Q: What is the starting design, and how does it sit on its target?

The target, a Petrotoga dinitrogenase iron-molybdenum cofactor biosynthesis domain-containing protein: MKIALGIKGSSVNNTHFGMSEKYRIYELENGMLNFIEERINDNFTQHKHSEVEDIMEILSDCNVWVAKSKGKKSKEVIMKSGYTPLIINSDSIQEAEKKIVKALDHR

The starting antibody Fv: VH: EVQLVESGGGLVQPGGSLRLSCAASGFIFKIFNMNWVRQAPGKGLEWVGQIEDVLNDYTTHYAESVKGRFTISRDDSKNSLYLQMNSLKTEDTAVYYCARAIDDGSYLIAYWGQGTTVTVSS VL: DIVMTQTPLSLSVTPGQPASISCKSSQSLVDSDGDNDFNWVLQKPGQSPQRLIYEASNRDSGVPDRFSGSGSGTDFTLKISRVEAEDVGVYYCMQGYSLPTFGQGTKLEIK

Folding the sequences together gives this model.
């Protein structure tokens, strides 16, 4: 299971998921969250969020897309495209990582 | 494909108890808030209660009409939602629907099960 | 509790004619993201409820474009441009801004 965490500045993205500057990519195996890489959002602008199709070019291999904030219309499109949006109420990357394990660990 | 299948409905006398189940599939169950909604014969929809996901410590909320008598629980390892109904009254007679919310910042219901019928009658 | 007031409660329509259903909430349903936490739900005879319109104006998958939702804040409208026999059922508005509440329902019948 691959997980993408939306990042803006040094924190978890707290706005629309398409306003992420980059994504931290993880793999969850046996309750362990392994950091894989960071992917830059080449479509990022300060005034316009990326569309779900543009984000899919970056994150098509990630089953779960994680951010702090919501865009309900975008979440409906994300879910209909076969991905799982997960909302985490944390600004800290380290706290978000703990919550990702808590939410997605099958053990 | 999201599927919600309720079971456990039946005929029960006033003052009795009944436990409803809902089997969920097609989504990651433990990260969604889950709801019970009921519909009395010939009446409209009435929200019964909600259990929040694992990230919100499974916090429960109830309509005033059922508070203290009904208990919502879930078992994420079985993708199952439960409604324990105690001290049943004739006005609890309804079809009970399992329902999935969109997210924790909004209580909007996106998916509905097929329903299970509870009849409370002497 | 947010009160949802739906009008009319019953509607009898000749096939091919338009229909309109109003729903008013006792407070604004606009959330912190600027979205209306408001859905239209259809219950066809003998079936469970199904989402029809989400966030006031977005048609769910498979919903014909003769259905349209509009409004914001406290006043919402569902319109059917040309009613067909398959549109019979009870239409509910609902809010999800707080713990959910529903309108009383509008029964749509063919005349």
């Amino acid at each position: 299971m691959k997980i993408a965490l939306g990042i803006k500045g040094s924190s978890v993205n707290n706005t629309h998921f398409g306003m992420s500057e980059k994504y931290r990519i993880y793999e969850l195996e046996n309750g362990m969250l392994n950091f894989i890489e960071e992917r830059i959002n080449d479509n990022f602008t300060q005034h316009k969020h990326s569309e779900v199709e543009d984000i899919m070019e970056i994150l098509s291999d990630c089953n779960v897309w994680v951010a702090k904030s919501k865009g309900k219309k975008s979440k409906e499109v994300i879910m209909k495209s076969g991905y799982t949006p997960l909302i985490i109420n944390s600004d800290s990357i380290q706290e978000a990582e703990k919550k990702i394990v808590k939410a997605l660990d099958h053990r | 494909e999201v599927q919600l299948v309720e079971s456990g409905g039946g005929l029960v006398q006033p003052g009795g108890s009944l436990r409803l189940s809902c089997a969920a599939s097609g989504f990651i169950f433990k990260i969604f808030n889950m709801n019970w909604v009921r519909q009395a014969p010939g009446k409209g929809l009435e929200w019964v209660g909600q259990i929040e996901d694992v990230l919100n410590d499974y916090t429960t909320h109830y309509a005033e009409s059922v508070k203290g008598r009904f208990t919502i629980s879930r078992d994420d390892s079985k993708n199952s939602l439960y409604l324990q109904m105690n001290s049943l009254k004739t006005e609890d007679t309804a079809v009970y629907y399992c329902a999935r919310a969109i997210d924790d910042g909004s209580y909007l219901i996106a998916y509905w099960g097929q329903g299970t019928t509870v009849t409370v009658s002497s | 509790d947010i009160v949802m007031t739906q009008t009319p409660l019953s509607l009898s329509v000749t096939p091919g004619q338009p229909a309109s259903i109003s729903c008013k909430s006792s407070q604004s349903l606009v959330d912190s993201d600027g979205d209306n936490d408001f859905n239209w739900v259809l219950q066809k005879p003998g079936q469970s409820p199904q989402r029809l319109i989400y966030e006031a104006s977005n048609r769910d998958s498979g919903v014909p474009d003769r259905f349209s939702g509009s409004g914001s804040g406290t006043d919402f409208t569902l319109k059917i441009s040309r009613v067909e026999a398959e549109d019979v059922g009870v239409y509910y508005c609902m809010q999800g801004y707080s713990l959910p509440t529903f309108g009383q329902g509008t029964k749509l019948e063919i005349k």

A: Every structure and effect here is predicted, with no measurements behind it. H: and L: mark the heavy and light chains, each numbered sequentially, and target residues have no prefix. CDR-H1 and CDR-H2 rest on the helix around Ala103 and a neighboring strand. Light-chain aspartates pair with Lys72 and Lys80 on another helix.

Q: H:Asp57 forms a salt bridge with Lys102, and L:Asp31 with Lys72. Is a candidate with H:D57Y and L:D31Y stronger or weaker than this starting template?

A: Far weaker, by prediction. No reliable pose emerges, so the loss of two charge pairs is only a plausible cause.

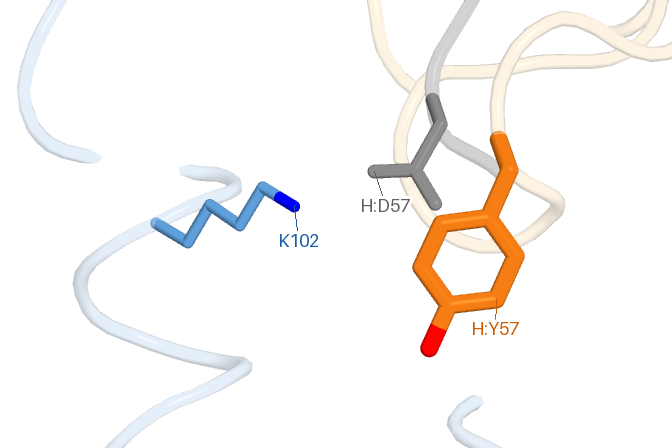
H:D57Y beside Lys102, with the old side chain gray, the new one orange and target residues blue. Throughout, dashed lines are the polar contacts of just the one model drawn; only those that persist from model to model count as bonds in the text.

Q: H:Asp104 in CDR-H3 only grazes Ile87. In which direction does H:D104Q push binding?

A: Upward in the model, and this becomes the template. Glutamine hydrogen-bonds to the Ile87 backbone, probably because it reaches farther and, unlike aspartate, can donate a hydrogen bond to the strand.

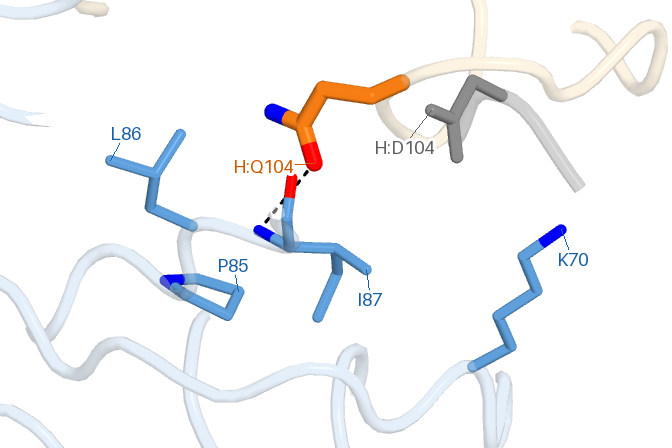
H:D104Q with Pro85, Leu86 and Ile87.

Q: H:Leu55 in CDR-H2 lies against Lys99, Lys102 and Ala103, and framework L:Tyr54 against Glu76. What's the likely effect of H:L55D with L:Y54R?

A: A large predicted loss, with no dependable pose. Putting charges at two packing positions may be responsible.

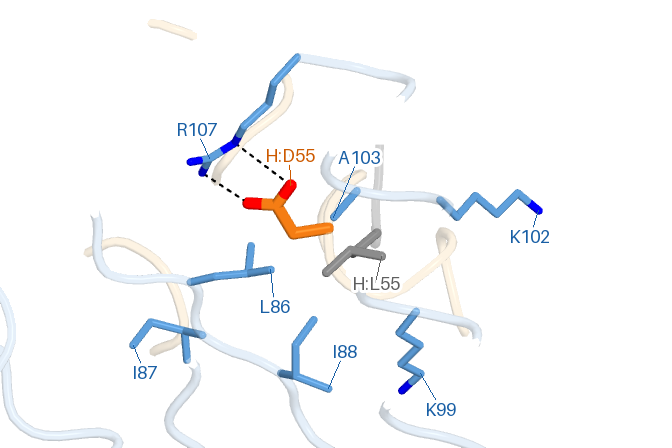
H:L55D with Leu86, Lys99, Lys102 and Ala103.

Q: H:Lys30 in CDR-H1 hydrogen-bonds to the Lys102 and Asp105 backbones, while L:Asn58 in CDR-L2 hardly reaches Lys73. Do H:K30S and L:N58D undermine the template?

A: No, they are predicted to build on it, and both carry forward. Serine bonds to the Ala103 backbone and touches His106, while aspartate forms a salt bridge with Lys73. H:Asp76 also meets His106, and H:Gln104 settles against Ile87. Either a closer fit or the added charge pair could explain the gain.

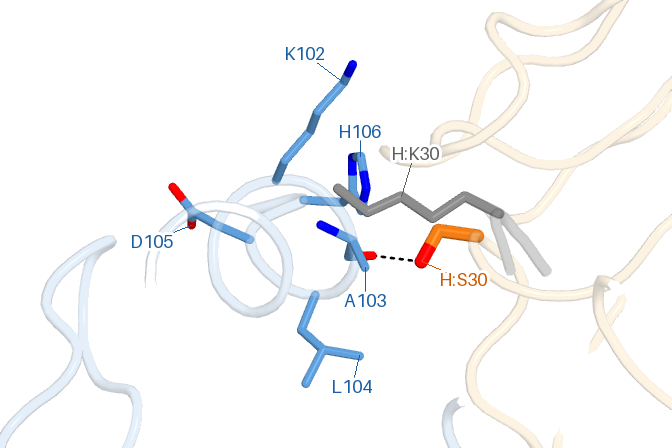
H:K30S with Lys102, Ala103, Asp105 and His106.

Q: L:Asp58 now pairs with Lys73. Is the L:D58E candidate a stronger or weaker binder?

A: Neither; it is predicted to be about on par, so the template stays. The salt bridge persists, suggesting that charge matters more here than length.

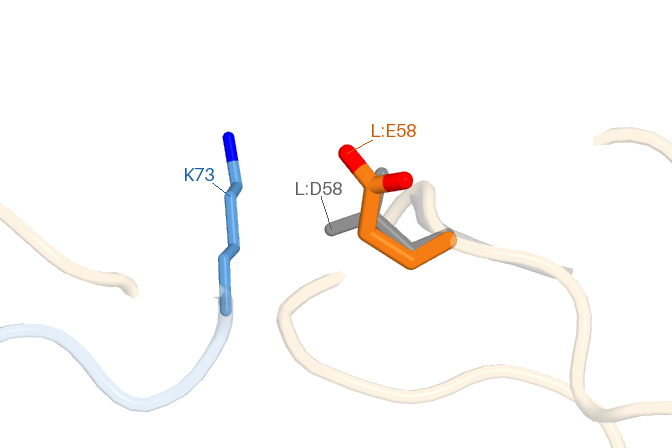
L:D58E beside Lys73.

Q: H:Leu55 sits on the Ala103 helix and H:Gln104 holds Ile87. Which way do H:L55A and H:Q104S push binding?

A: Sharply downward in the prediction, which gives no trustworthy pose. Both shorter side chains may fall short of their partners.

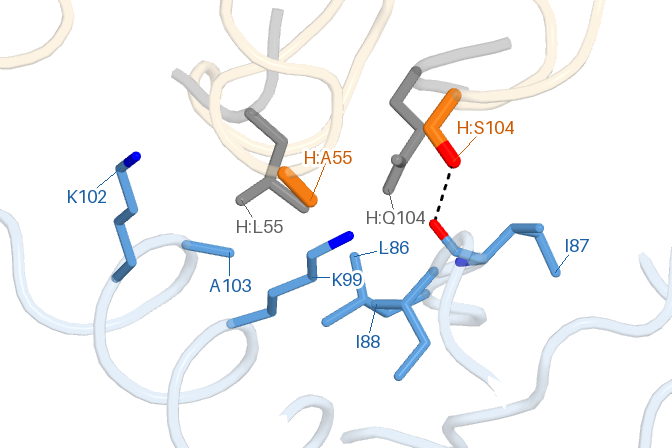
H:L55A and H:Q104S with Ile87, Lys99, Lys102 and Ala103.

Q: H:Ile28 in CDR-H1 touches Thr84 and Leu104. What's the likely effect of H:I28Y, together with L:D58E opposite Lys73?

A: No real change is expected, and neither is kept. Tyrosine retains both contacts and adds Met1 and Val64, while glutamate holds the salt bridge. There seems to be room for a ring, but little reward.

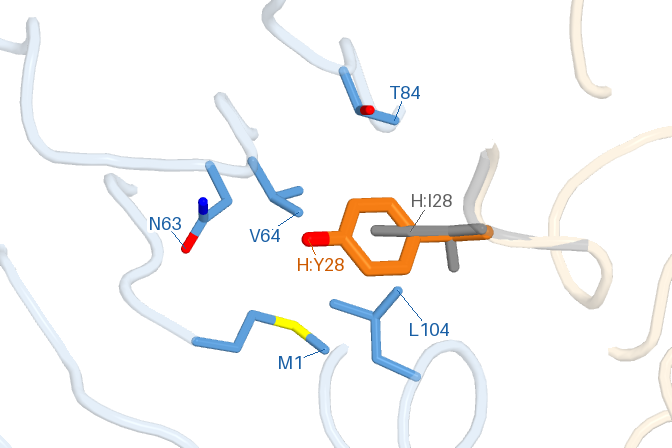
H:I28Y with Met1, Val64, Thr84 and Leu104.

Q: H:I28R replaces that same isoleucine, and L:S61T changes a CDR-L2 serine that skims Lys80. Do they undermine the template?

A: Yes, severely, in the model. Threonine gains a hydrogen bond to Lys80, but arginine gives up Thr84 and Leu104 and touches only Met1. A charge on this largely nonpolar patch is the likelier culprit, though neither mutation is tried alone.

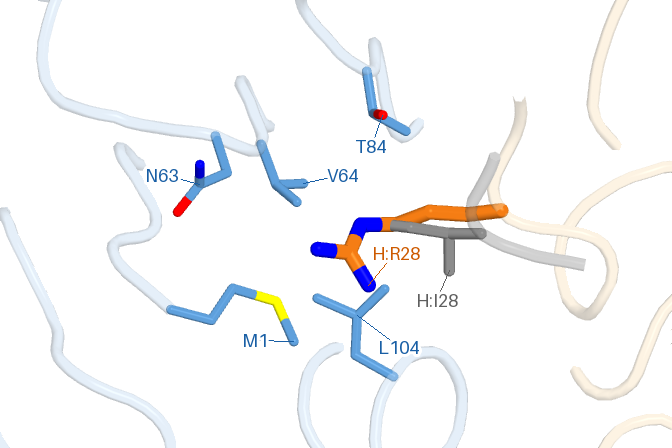
H:I28R with Met1, Thr84 and Leu104.

Q: H:Ser30 bonds to Ala103, and H:Val54 in CDR-H2 contacts Lys102, Ala103 and His106. Is a candidate with H:S30F and H:V54W stronger or weaker?

A: Much weaker, as computed, and it cannot be placed with confidence. Two large rings may crowd the end of the helix.

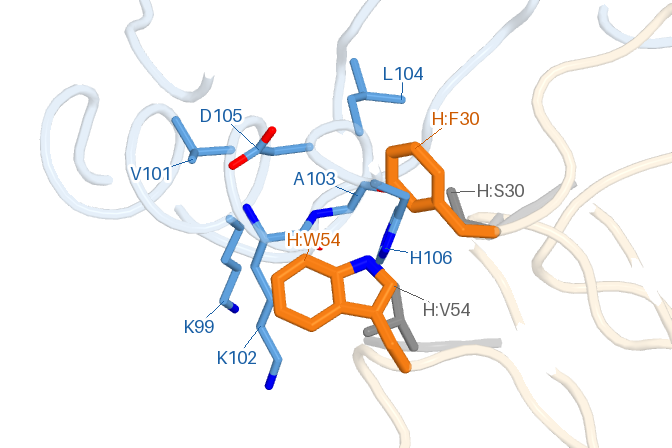
H:V54W and H:S30F laid onto the template's pose, with Lys102, Ala103 and His106.

Q: H:Ile102 in CDR-H3 touches Glu76, and L:Asp31 in CDR-L1 pairs with Lys72. Where do H:I102M and L:D31K push binding?

A: Nowhere much, by prediction, so the template stands. Methionine only brushes Glu76 and Met79, and the new lysine finds no lasting partner. L:Asp35 comes against Lys72, so neighboring acids may cover for the lost salt bridge.

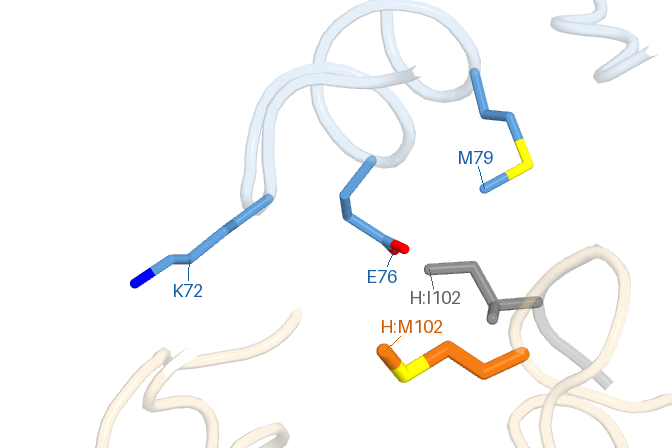
H:I102M with Lys72, Glu76 and Met79.

Q: H:Tyr58 in CDR-H2 and H:Arg100 in CDR-H3 scarcely reach His106 and Met79, respectively. What's the likely effect of H:Y58N with H:R100Y?

A: Likely no real change in predicted binding, and both are dropped. Neither new residue engages firmly. H:Gln104 also loses its hold on Ile87, so the contacts don't explain the even result.

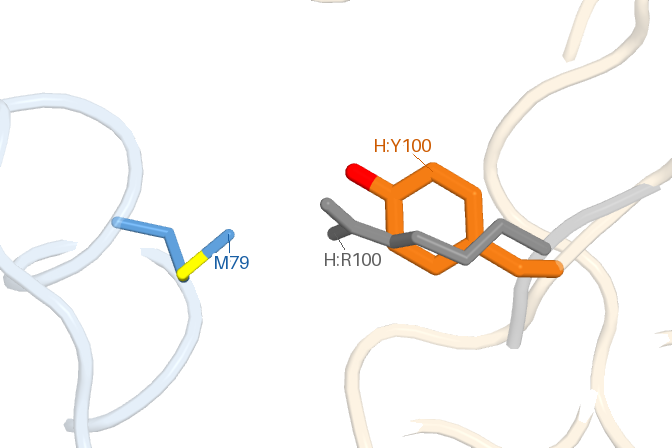
H:R100Y beside Met79.

Q: Do H:L55D, at the leucine on the Ala103 helix, and H:R100L, at the arginine near Met79, undermine the template?

A: Yes, predicted binding falls steeply. Neither replacement keeps a stable contact, and both the H:Asp57 salt bridge and the H:Gln104 hydrogen bond disappear. Despite the nearby lysines, aspartate seems a poor substitute, perhaps because leucine uses their hydrocarbon stems.

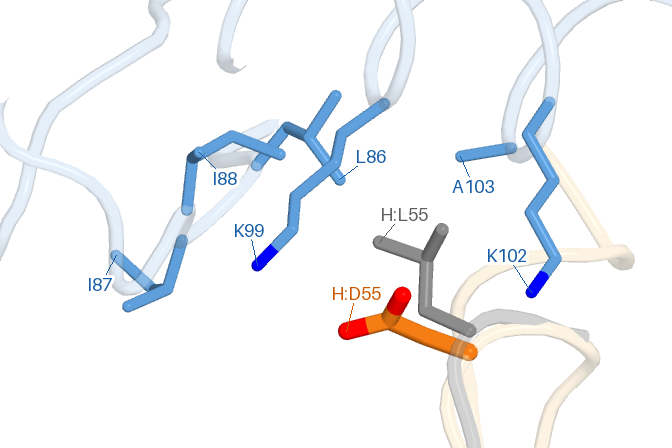
H:L55D with Ile88, Lys99, Lys102 and Ala103.

Q: H:L55I changes that leucine to its isomer, and H:Q104H replaces the glutamine on Ile87. Is this candidate stronger or weaker?

A: Weaker in the model. Histidine preserves the Ile87 contacts, but isoleucine reaches only Ala103. Its earlier branching may cost it the two lysines, although the paired mutations leave the cause uncertain.

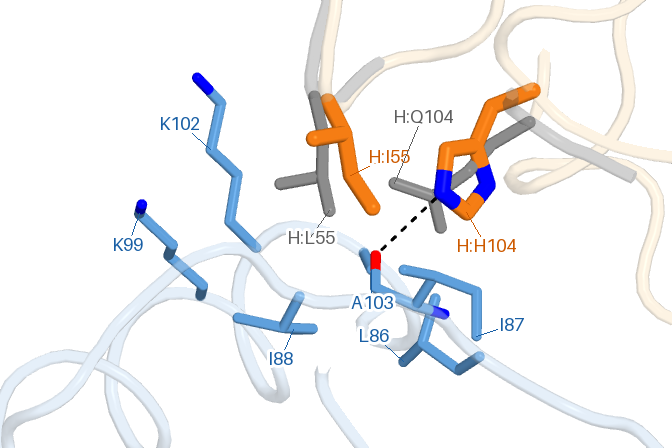
H:L55I and H:Q104H with Ile87, Lys99, Lys102 and Ala103.

Q: With H:Leu55 spanning Lys99, Lys102 and Ala103, which way does H:L55S alone push binding?

A: Far downward, as computed. Serine makes no consistent contact, and nearby H:Asp57 loses Lys102. This isolates position 55, and suggests that its nonpolar bulk seats the loop on the helix.

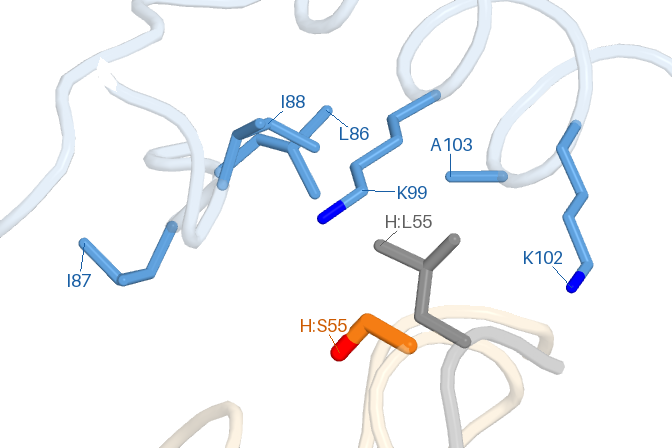
H:L55S with Lys99, Lys102 and Ala103.

Q: H:Ile31 in CDR-H1 contacts Leu86 and Ala103, and H:Asp103 in CDR-H3 forms a salt bridge with Lys75. What's the likely effect of H:I31V with H:D103P?

A: A predicted gain, and both join the template. Valine keeps only Leu86. Proline rests on Met79 and Pro85, and its backbone and that of H:Gln104 hydrogen-bond to Lys75. L:Tyr54 also bonds to Lys80. Proline may fix the loop in a shape that outweighs the lost salt bridges to Lys75 and Lys102, but its share cannot be separated from valine's.

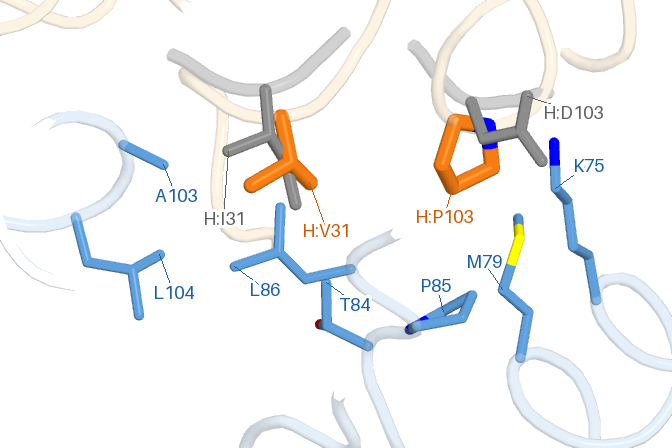
H:I31V and H:D103P with Lys75, Met79, Pro85, Leu86 and Ala103.

Q: H:Leu55 still lies across Lys99, Lys102 and Ala103. Does H:L55W undermine this template?

A: Yes, the predicted loss is large. Tryptophan adds Leu86 and Ile88 and keeps Lys99 and Ala103, but leaves Lys102. The contacts alone don't explain such a drop; given the other substitutions here, leucine's shape probably matters as well as its nonpolar character.

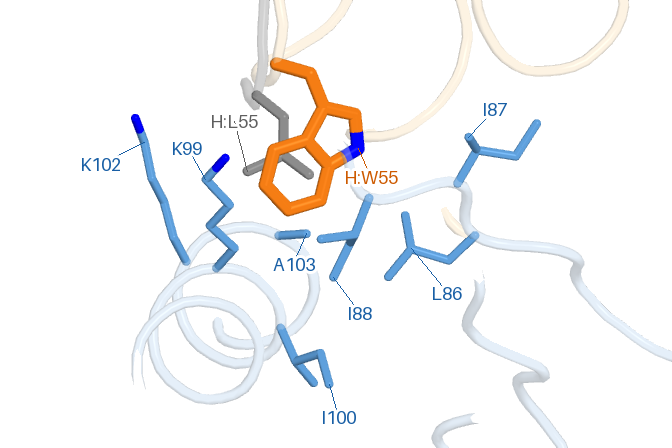
H:L55W with Leu86, Ile88, Lys99, Lys102 and Ala103.

Q: Which design ranks highest overall?

A: The one carrying H:K30S, H:I31V, H:D103P, H:D104Q and L:N58D. It is predicted to bind far better than the start, with a confidently modelled interface.

Its sequence: VH: EVQLVESGGGLVQPGGSLRLSCAASGFIFSVFNMNWVRQAPGKGLEWVGQIEDVLNDYTTHYAESVKGRFTISRDDSKNSLYLQMNSLKTEDTAVYYCARAIPQGSYLIAYWGQGTTVTVSS VL: DIVMTQTPLSLSVTPGQPASISCKSSQSLVDSDGDNDFNWVLQKPGQSPQRLIYEASDRDSGVPDRFSGSGSGTDFTLKISRVEAEDVGVYYCMQGYSLPTFGQGTKLEIK

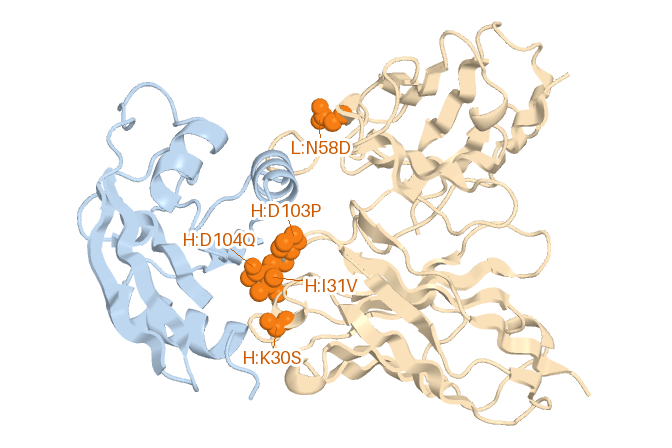
The final complex, with the target pale blue, the binder pale orange and side chains that differ from the start as orange spheres.

Q: What does this target want from a binder?

A: The predictions favor H:Leu55 on the Ala103 helix and a side chain that can hydrogen-bond to the Ile87 backbone, as H:Gln104 does. They also favor two pairs: small H:Ser30 with an acid at L:58 facing Lys73, and H:Val31 on Leu86 with H:Pro103 against Met79 and Pro85. Isoleucine or tyrosine suits H:28, and an acidic light-chain surface complements the lysine-rich helix, though L:Asp31 appears dispensable.

They argue most clearly against replacing H:Leu55, whether with something small and polar or something bulky. On the less certain evidence of paired mutations, they also disfavor arginine at H:28, large rings at H:30 and H:54, and tyrosines at H:57 and L:31.